# Designing a minibinder for a Campylobacter hemerythrin family protein

The target is a hemerythrin family protein from Campylobacter, possibly a single domain of it.

Target sequence: MFELAAKVEHIFDKPVHRDEIKALLADFFNYMKYHFDDEEKYMQFIRYPDFERHRQIHKEIIQSMIKIIQNIKTTNDLKEKLYIMVKNGF

Starting binder: MSPRERLERDARQTPGLLTAFNNIAAALRFHDTSPGVSERRRRRVVDAYLRAALRIVRAVEAQ

Structure prediction before any mutation:
Amino acid sequence: MFELAAKVEHIFDKPVHRDEIKALLADFFNYMKYHFDDEEKYMQFIRYPDFERHRQIHKEIIQSMIKIIQNIKTTNDLKEKLYIMVKNGF
Amino acid sequence: MSPRERLERDARQTPGLLTAFNNIAAALRFHDTSPGVSERRRRRVVDAYLRAALRIVRAVEAQ
């Protein structure tokens, strides 16, 4: 089992480079998306009464993370990599 | 863990995780600052953002 704290802490083992920060952002986003997808599948399986409302809350959270990424004035390769991850996660 | 307990944990953890994510994004933004920003200042600011994110994630995971 991977902890997010361990991933963040590991970035300090060397002088921080751009690629390591990009990878950490992608890992963090993927962790959140995977967690929400797994939760939604379980709720749907048990026919949880407020499933659609909860799914909408997850969507808003993911949209917030996308907006944060969009506010980074970085190279197009970061946006493209994260966009591909979002697309494949749906 | 029950579906209810899982949902309640997610609700508790999400604000902190979003804040940590935003700090990591800010670190990347400062790392990508154009020429003209001191390398020492860039490293110091980037380090501060990443350490803030670490502190938050640790606090969230301890809950």

All structures and effects on binding described here are computed, and none has been tested experimentally.

## The first half of helix 1

What happens when the binder has tyrosine in place of Asp10 and valine in place of Ala25?

Result: The modelled interface improves, and this candidate becomes the parent, the design that later replacements build on. Asp10 hydrogen-bonds to target His35 but lies near the like-charged Glu39. Tyrosine removes that charge, rests against target His35, Asp38, Glu39 and Tyr42, and hydrogen-bonds to Asp38. Binder position 25 trades target Ile72 for Leu25 and Ile68. Either replacement could be responsible.

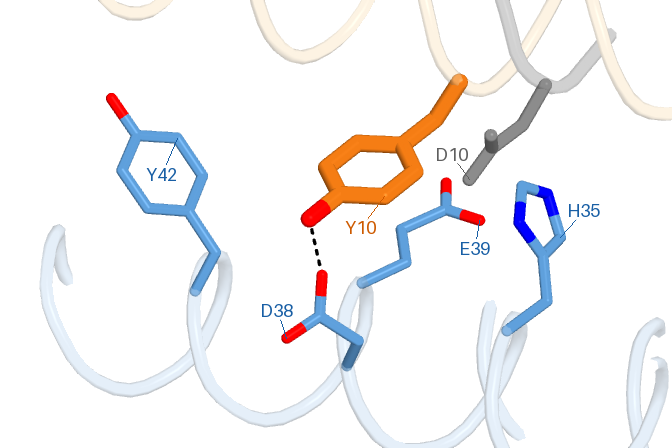
Tyrosine (orange) in place of binder Asp10 (gray), with target His35, Asp38, Glu39 and Tyr42 (blue). Each close-up shows one of several predicted models, with close polar atoms joined by dashes; a bond that most other predictions lack is treated as absent in the text.

What about arginine in place of binder Pro15, with isoleucine in place of Val46 on helix 2?

Result: The pair is predicted to boost binding and is carried forward. Proline has no stable target contact, whereas arginine lies against target Phe90 and hydrogen-bonds to its backbone. Removing proline may also steady the helix. Binder position 46 only grazes target Val16 and Ile21 either way, so the contacts point toward arginine without proving its role.

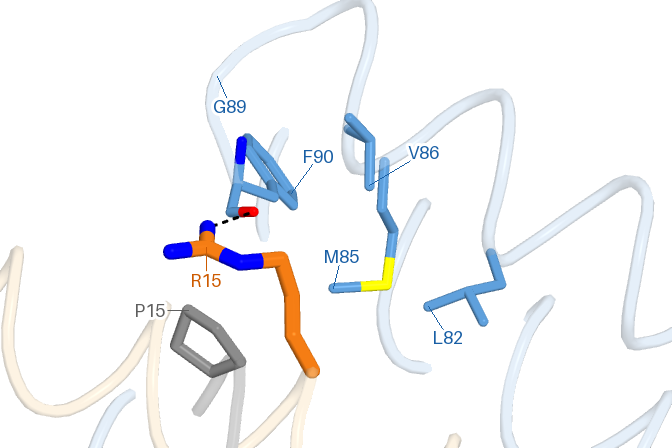
Arginine in place of binder Pro15, with target Met85, Val86 and Phe90.

Does isoleucine in place of binder Thr19 make a difference?

Result: It is predicted to be tolerated, with no clear gain, so the parent stays. Threonine only brushes target Leu82, and isoleucine finds no lasting partner. Extra hydrophobic surface apparently offers little when nothing meets it.

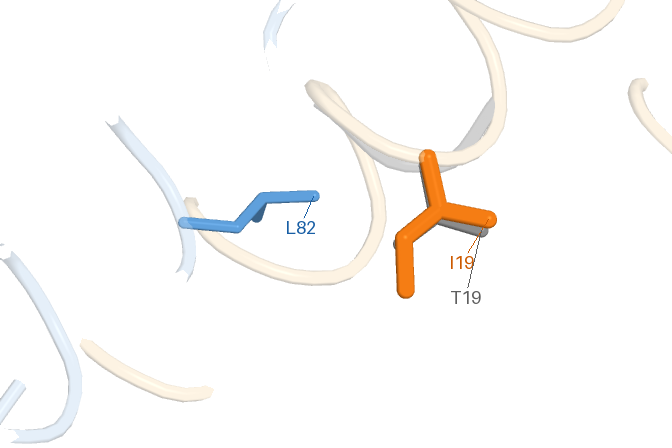
Isoleucine in place of binder Thr19, with target Leu82.

What if the binder returns to aspartate in place of Tyr10 and proline in place of Arg15?

Result: This candidate scores far below the parent and is set aside. Aspartate again sits near target Glu39, the tyrosine's hydrogen bond to target Asp38 disappears, and proline cannot hold target Phe90. Binder Thr14 also loses its hydrogen bond to target His35. The two positions matter together, although their shares are unknown.

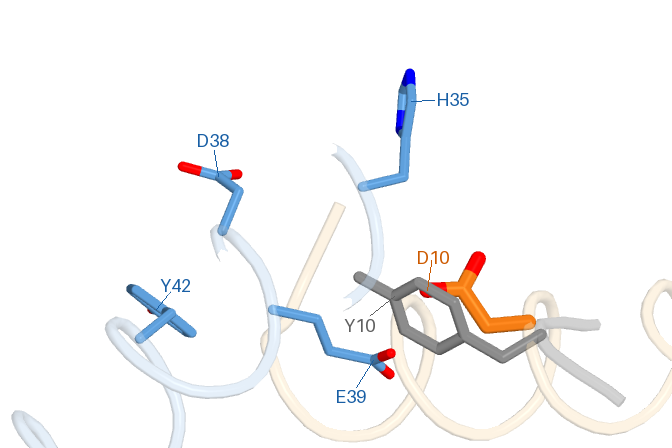
Aspartate in place of binder Tyr10, with target His35, Asp38, Glu39 and Tyr42.

How does the binder fare with leucine in place of Pro3 and phenylalanine in place of Tyr10?

Result: It is predicted to bind worse, and the parent remains. Leucine meets target Tyr42 and Ile46 more fully than proline does. Phenylalanine keeps target Glu39 and Tyr42 but loses His35 and Asp38. Tyrosine's hydroxyl may anchor the ring on this polar patch, though a cost from leucine cannot be excluded.

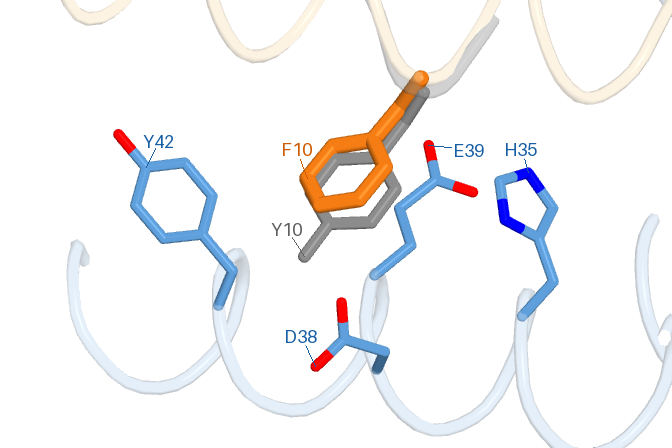
Phenylalanine in place of binder Tyr10, with target His35, Asp38, Glu39 and Tyr42.

## The middle of helix 1 and the surrounding interface

What follows from leucine in place of binder Phe21 and valine in place of Asp47?

Result: The modelled interface deteriorates sharply, and neither is kept. Phe21 sits among the target's hydrophobic Leu25, Phe28, Met65, Ile68, Ile69 and Leu78. The smaller leucine loses Leu25, Ile68 and Ile69, suggesting an underfilled pocket. On helix 2, Asp47 rests on target Phe12, which valine only skims, and this may add to the cost.

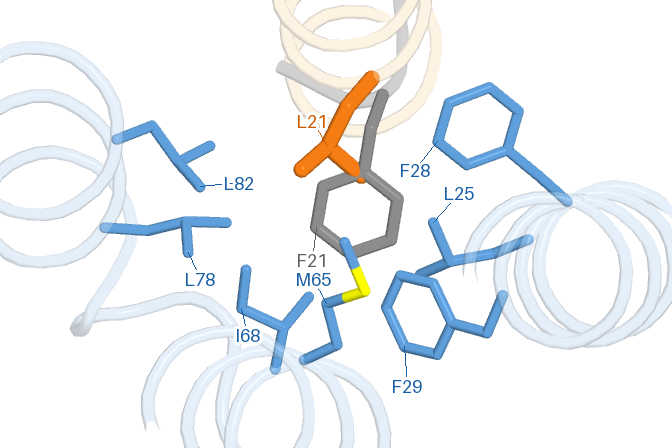
Leucine in place of binder Phe21, with target Leu25, Phe28, Met65, Ile68 and Leu78.

And glutamate in place of binder Arg15, together with proline in place of Leu18?

Result: The combination is predicted to be very damaging, so the parent stands. Glutamate gives up target Phe90. Proline retains target Met32 and Ile61 but loses Leu82 and Met85. Lacking a backbone amide hydrogen, proline may also distort the helix, which would fit binder Tyr10 and Thr14 losing their hydrogen bonds to target His35.

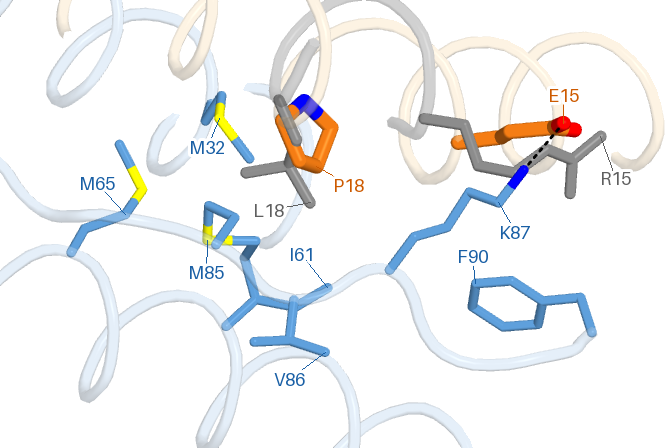
Glutamate and proline in place of binder Arg15 and Leu18, with target Met32, Ile61, Met85 and Phe90.

Near the binder's ends, what do isoleucine in place of Pro3 and tryptophan in place of Glu61 do?

Result: They are predicted to diminish binding and are dropped. Isoleucine settles against target Ile46, which proline hardly reaches. Tryptophan contacts target Met1 and Tyr31 but sacrifices glutamate's hydrogen bonds to the backbone of target Leu4 and Ala5. The new packing may not repay those bonds, although position 3 could also contribute.

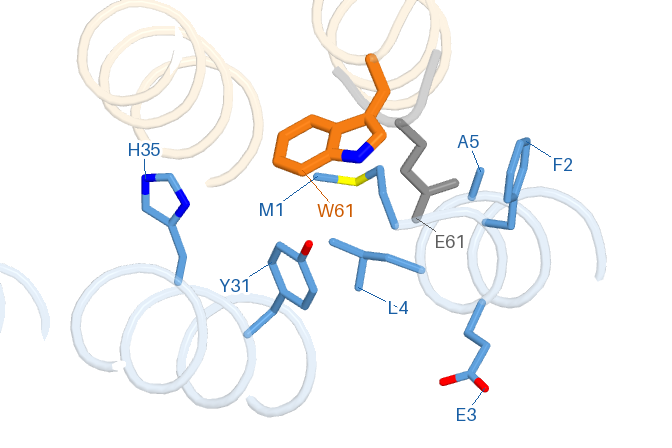
Tryptophan in place of binder Glu61, with target Met1, Leu4, Ala5 and Tyr31.

What is the effect of valine in place of binder Ile24?

Result: This replacement is predicted to be advantageous and joins the parent. Both side chains contact target Leu24, Leu25 and Phe28, so the local contacts do not explain the gain. Elsewhere, binder Arg43 reaches target Val16, and binder Glu61 hydrogen-bonds to target Tyr31 while nearing the like-charged Glu3. Perhaps the smaller side chain lets both helices settle differently.

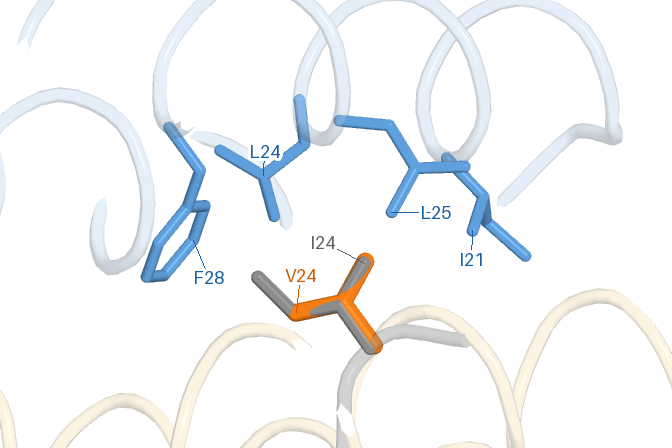
Valine in place of binder Ile24, with target Ile21, Leu24, Leu25 and Phe28.

How about isoleucine in place of binder Phe21 and valine in place of Leu28?

Result: The candidate scores below the parent and is not retained. Valine keeps leucine's partners, target Arg18, Ile21 and Ile72. Isoleucine touches target Phe28 and Phe29 but loses Leu25, Met65, Ile68 and Ile69. The likelier problem is that a compact, branched side chain cannot span this pocket as the ring does.

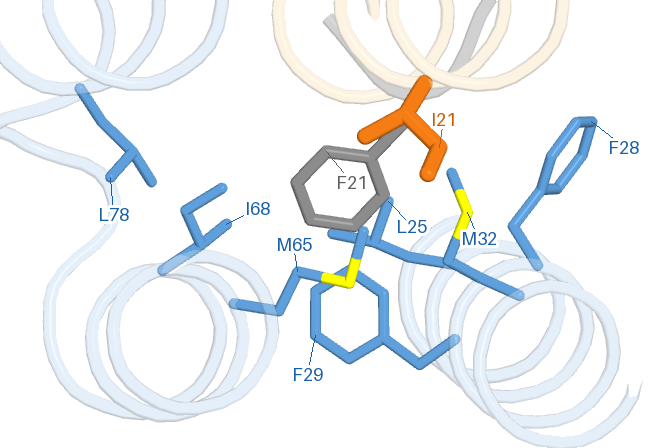
Isoleucine in place of binder Phe21, with target Leu25, Phe28, Phe29, Met65 and Ile68.

What if leucine in place of binder Phe21 comes with methionine in place of Leu54?

Result: Predicted binding is much worse, leaving the parent unchanged. Leucine again misses target Ile68 and Ile69. Methionine keeps target Val8 and Glu9 while exchanging Ala5 for Phe12. Binder Phe21 is never replaced alone, but every candidate lacking it falls behind, which suggests that the ring matters.

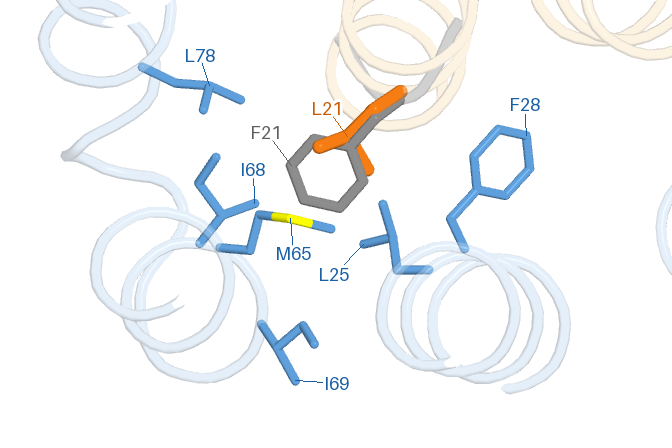
Leucine in place of binder Phe21, with target Leu25, Phe28, Met65, Ile68 and Ile69.

What comes of glycine in place of binder Leu17 and valine in place of Ala20?

Result: This candidate scores far below the parent and is discarded. It cannot be placed reliably on the target, so its contacts are unknown. In the parent, Leu17 covers target Tyr31, Met32 and His35, and Ala20 faces target Phe28. Glycine removes a hydrophobic side chain and may loosen the helix, while valine may crowd the target's ring.

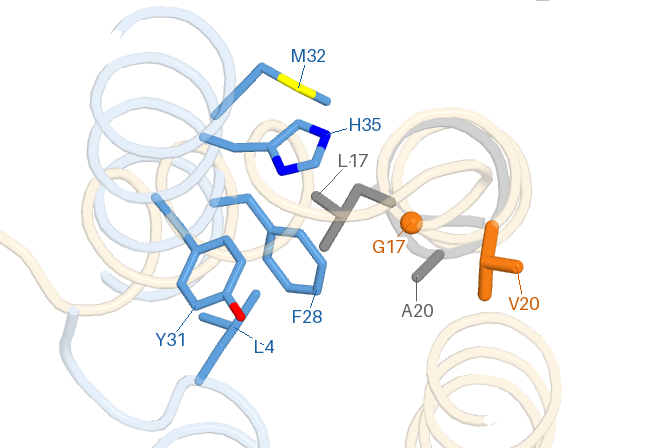
Glycine and valine in place of binder Leu17 and Ala20, overlaid on the parent's pose, with target Phe28, Tyr31, Met32 and His35.

Where do histidine in place of Asn22 and valine in place of Arg58 leave the binder?

Result: It scores about level with the parent, which stays. Histidine gives up asparagine's contact with target Leu78 and only grazes Ile68. Valine forfeits arginine's salt bridge to target Glu9. Neither interaction seems essential, perhaps because, for the salt bridge, water competes for the charges.

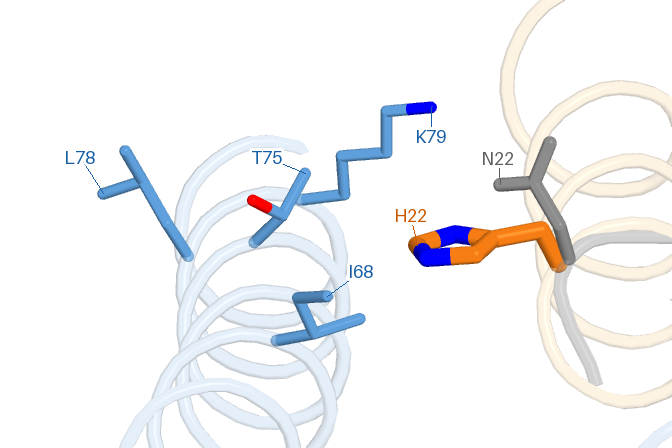
Histidine in place of binder Asn22, with target Ile68, Thr75, Leu78 and Lys79.

What does methionine in place of binder Ala20 do on its own?

Result: The modelled interface deteriorates greatly, so alanine remains. Both residues contact target Phe28, but with methionine, binder Leu18 loses target Ile61 and binder Glu61 no longer packs against target Leu4. A longer side chain may wedge the partners apart, and limited room would also fit the earlier candidate with valine here.

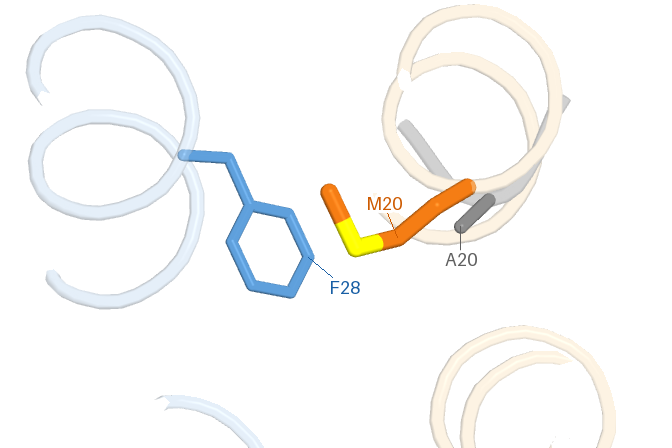
Methionine in place of binder Ala20, with target Phe28.

## The face of helix 2

What changes with histidine in place of binder Arg43 and leucine in place of Ile46?

Result: Predicted binding is essentially unchanged, and the parent is kept. Histidine loses arginine's packing against target Pro15 and Val16, and leucine loses isoleucine's faint contact with target Val16 and Ile21. These contacts around the target's loop appear to contribute little.

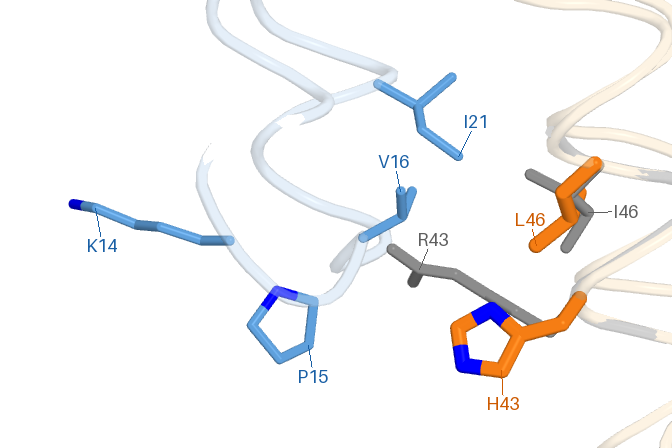
Histidine and leucine in place of binder Arg43 and Ile46, with target Pro15, Val16 and Ile21.

How does valine in place of binder Arg51 compare?

Result: It is predicted to be tolerated but does not displace the parent. Both side chains lie against target Phe12, suggesting that this contact uses nonpolar carbon atoms and has little need of arginine's charge.

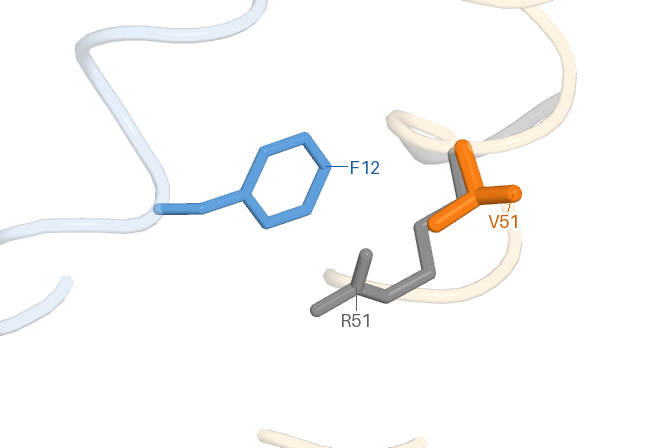
Valine in place of binder Arg51, with target Phe12.

## The whole interface

The best design is the candidate that introduces Val24, and it also carries Tyr10, Arg15, Val25 and Ile46. It scores far above the starting binder, and its interface is predicted with confidence.

Final binder: MSPRERLERYARQTRGLLTAFNNVVAALRFHDTSPGVSERRRRRVIDAYLRAALRIVRAVEAQ

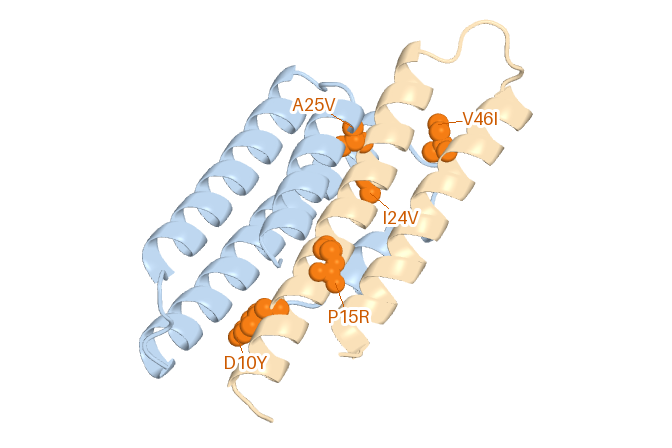
The final complex, with the target pale blue, the binder pale orange and side chains that differ from the start as orange spheres.

What does this target want from a binder? The predictions favor a closely fitted hydrophobic face on helix 1: an aromatic ring at position 21, leucines at 17 and 18, and small side chains, Ala20 and Val24, against target Phe28. Beside that core, they favor tyrosine at 10 for the target's His35 and Asp38 patch, and arginine at 15 for the backbone of target Phe90. On helix 2, they favor keeping Glu61 as a hydrogen-bond acceptor, while positions 43, 46, 51 and 58 appear more permissive. The preferences at 20 and 24 rest on single replacements, and the others are inferred from pairs.

The predictions disfavor negative charge near target Glu39, bulk at binder position 20, a smaller aliphatic residue at 21, and glycine or proline within the contact face of helix 1.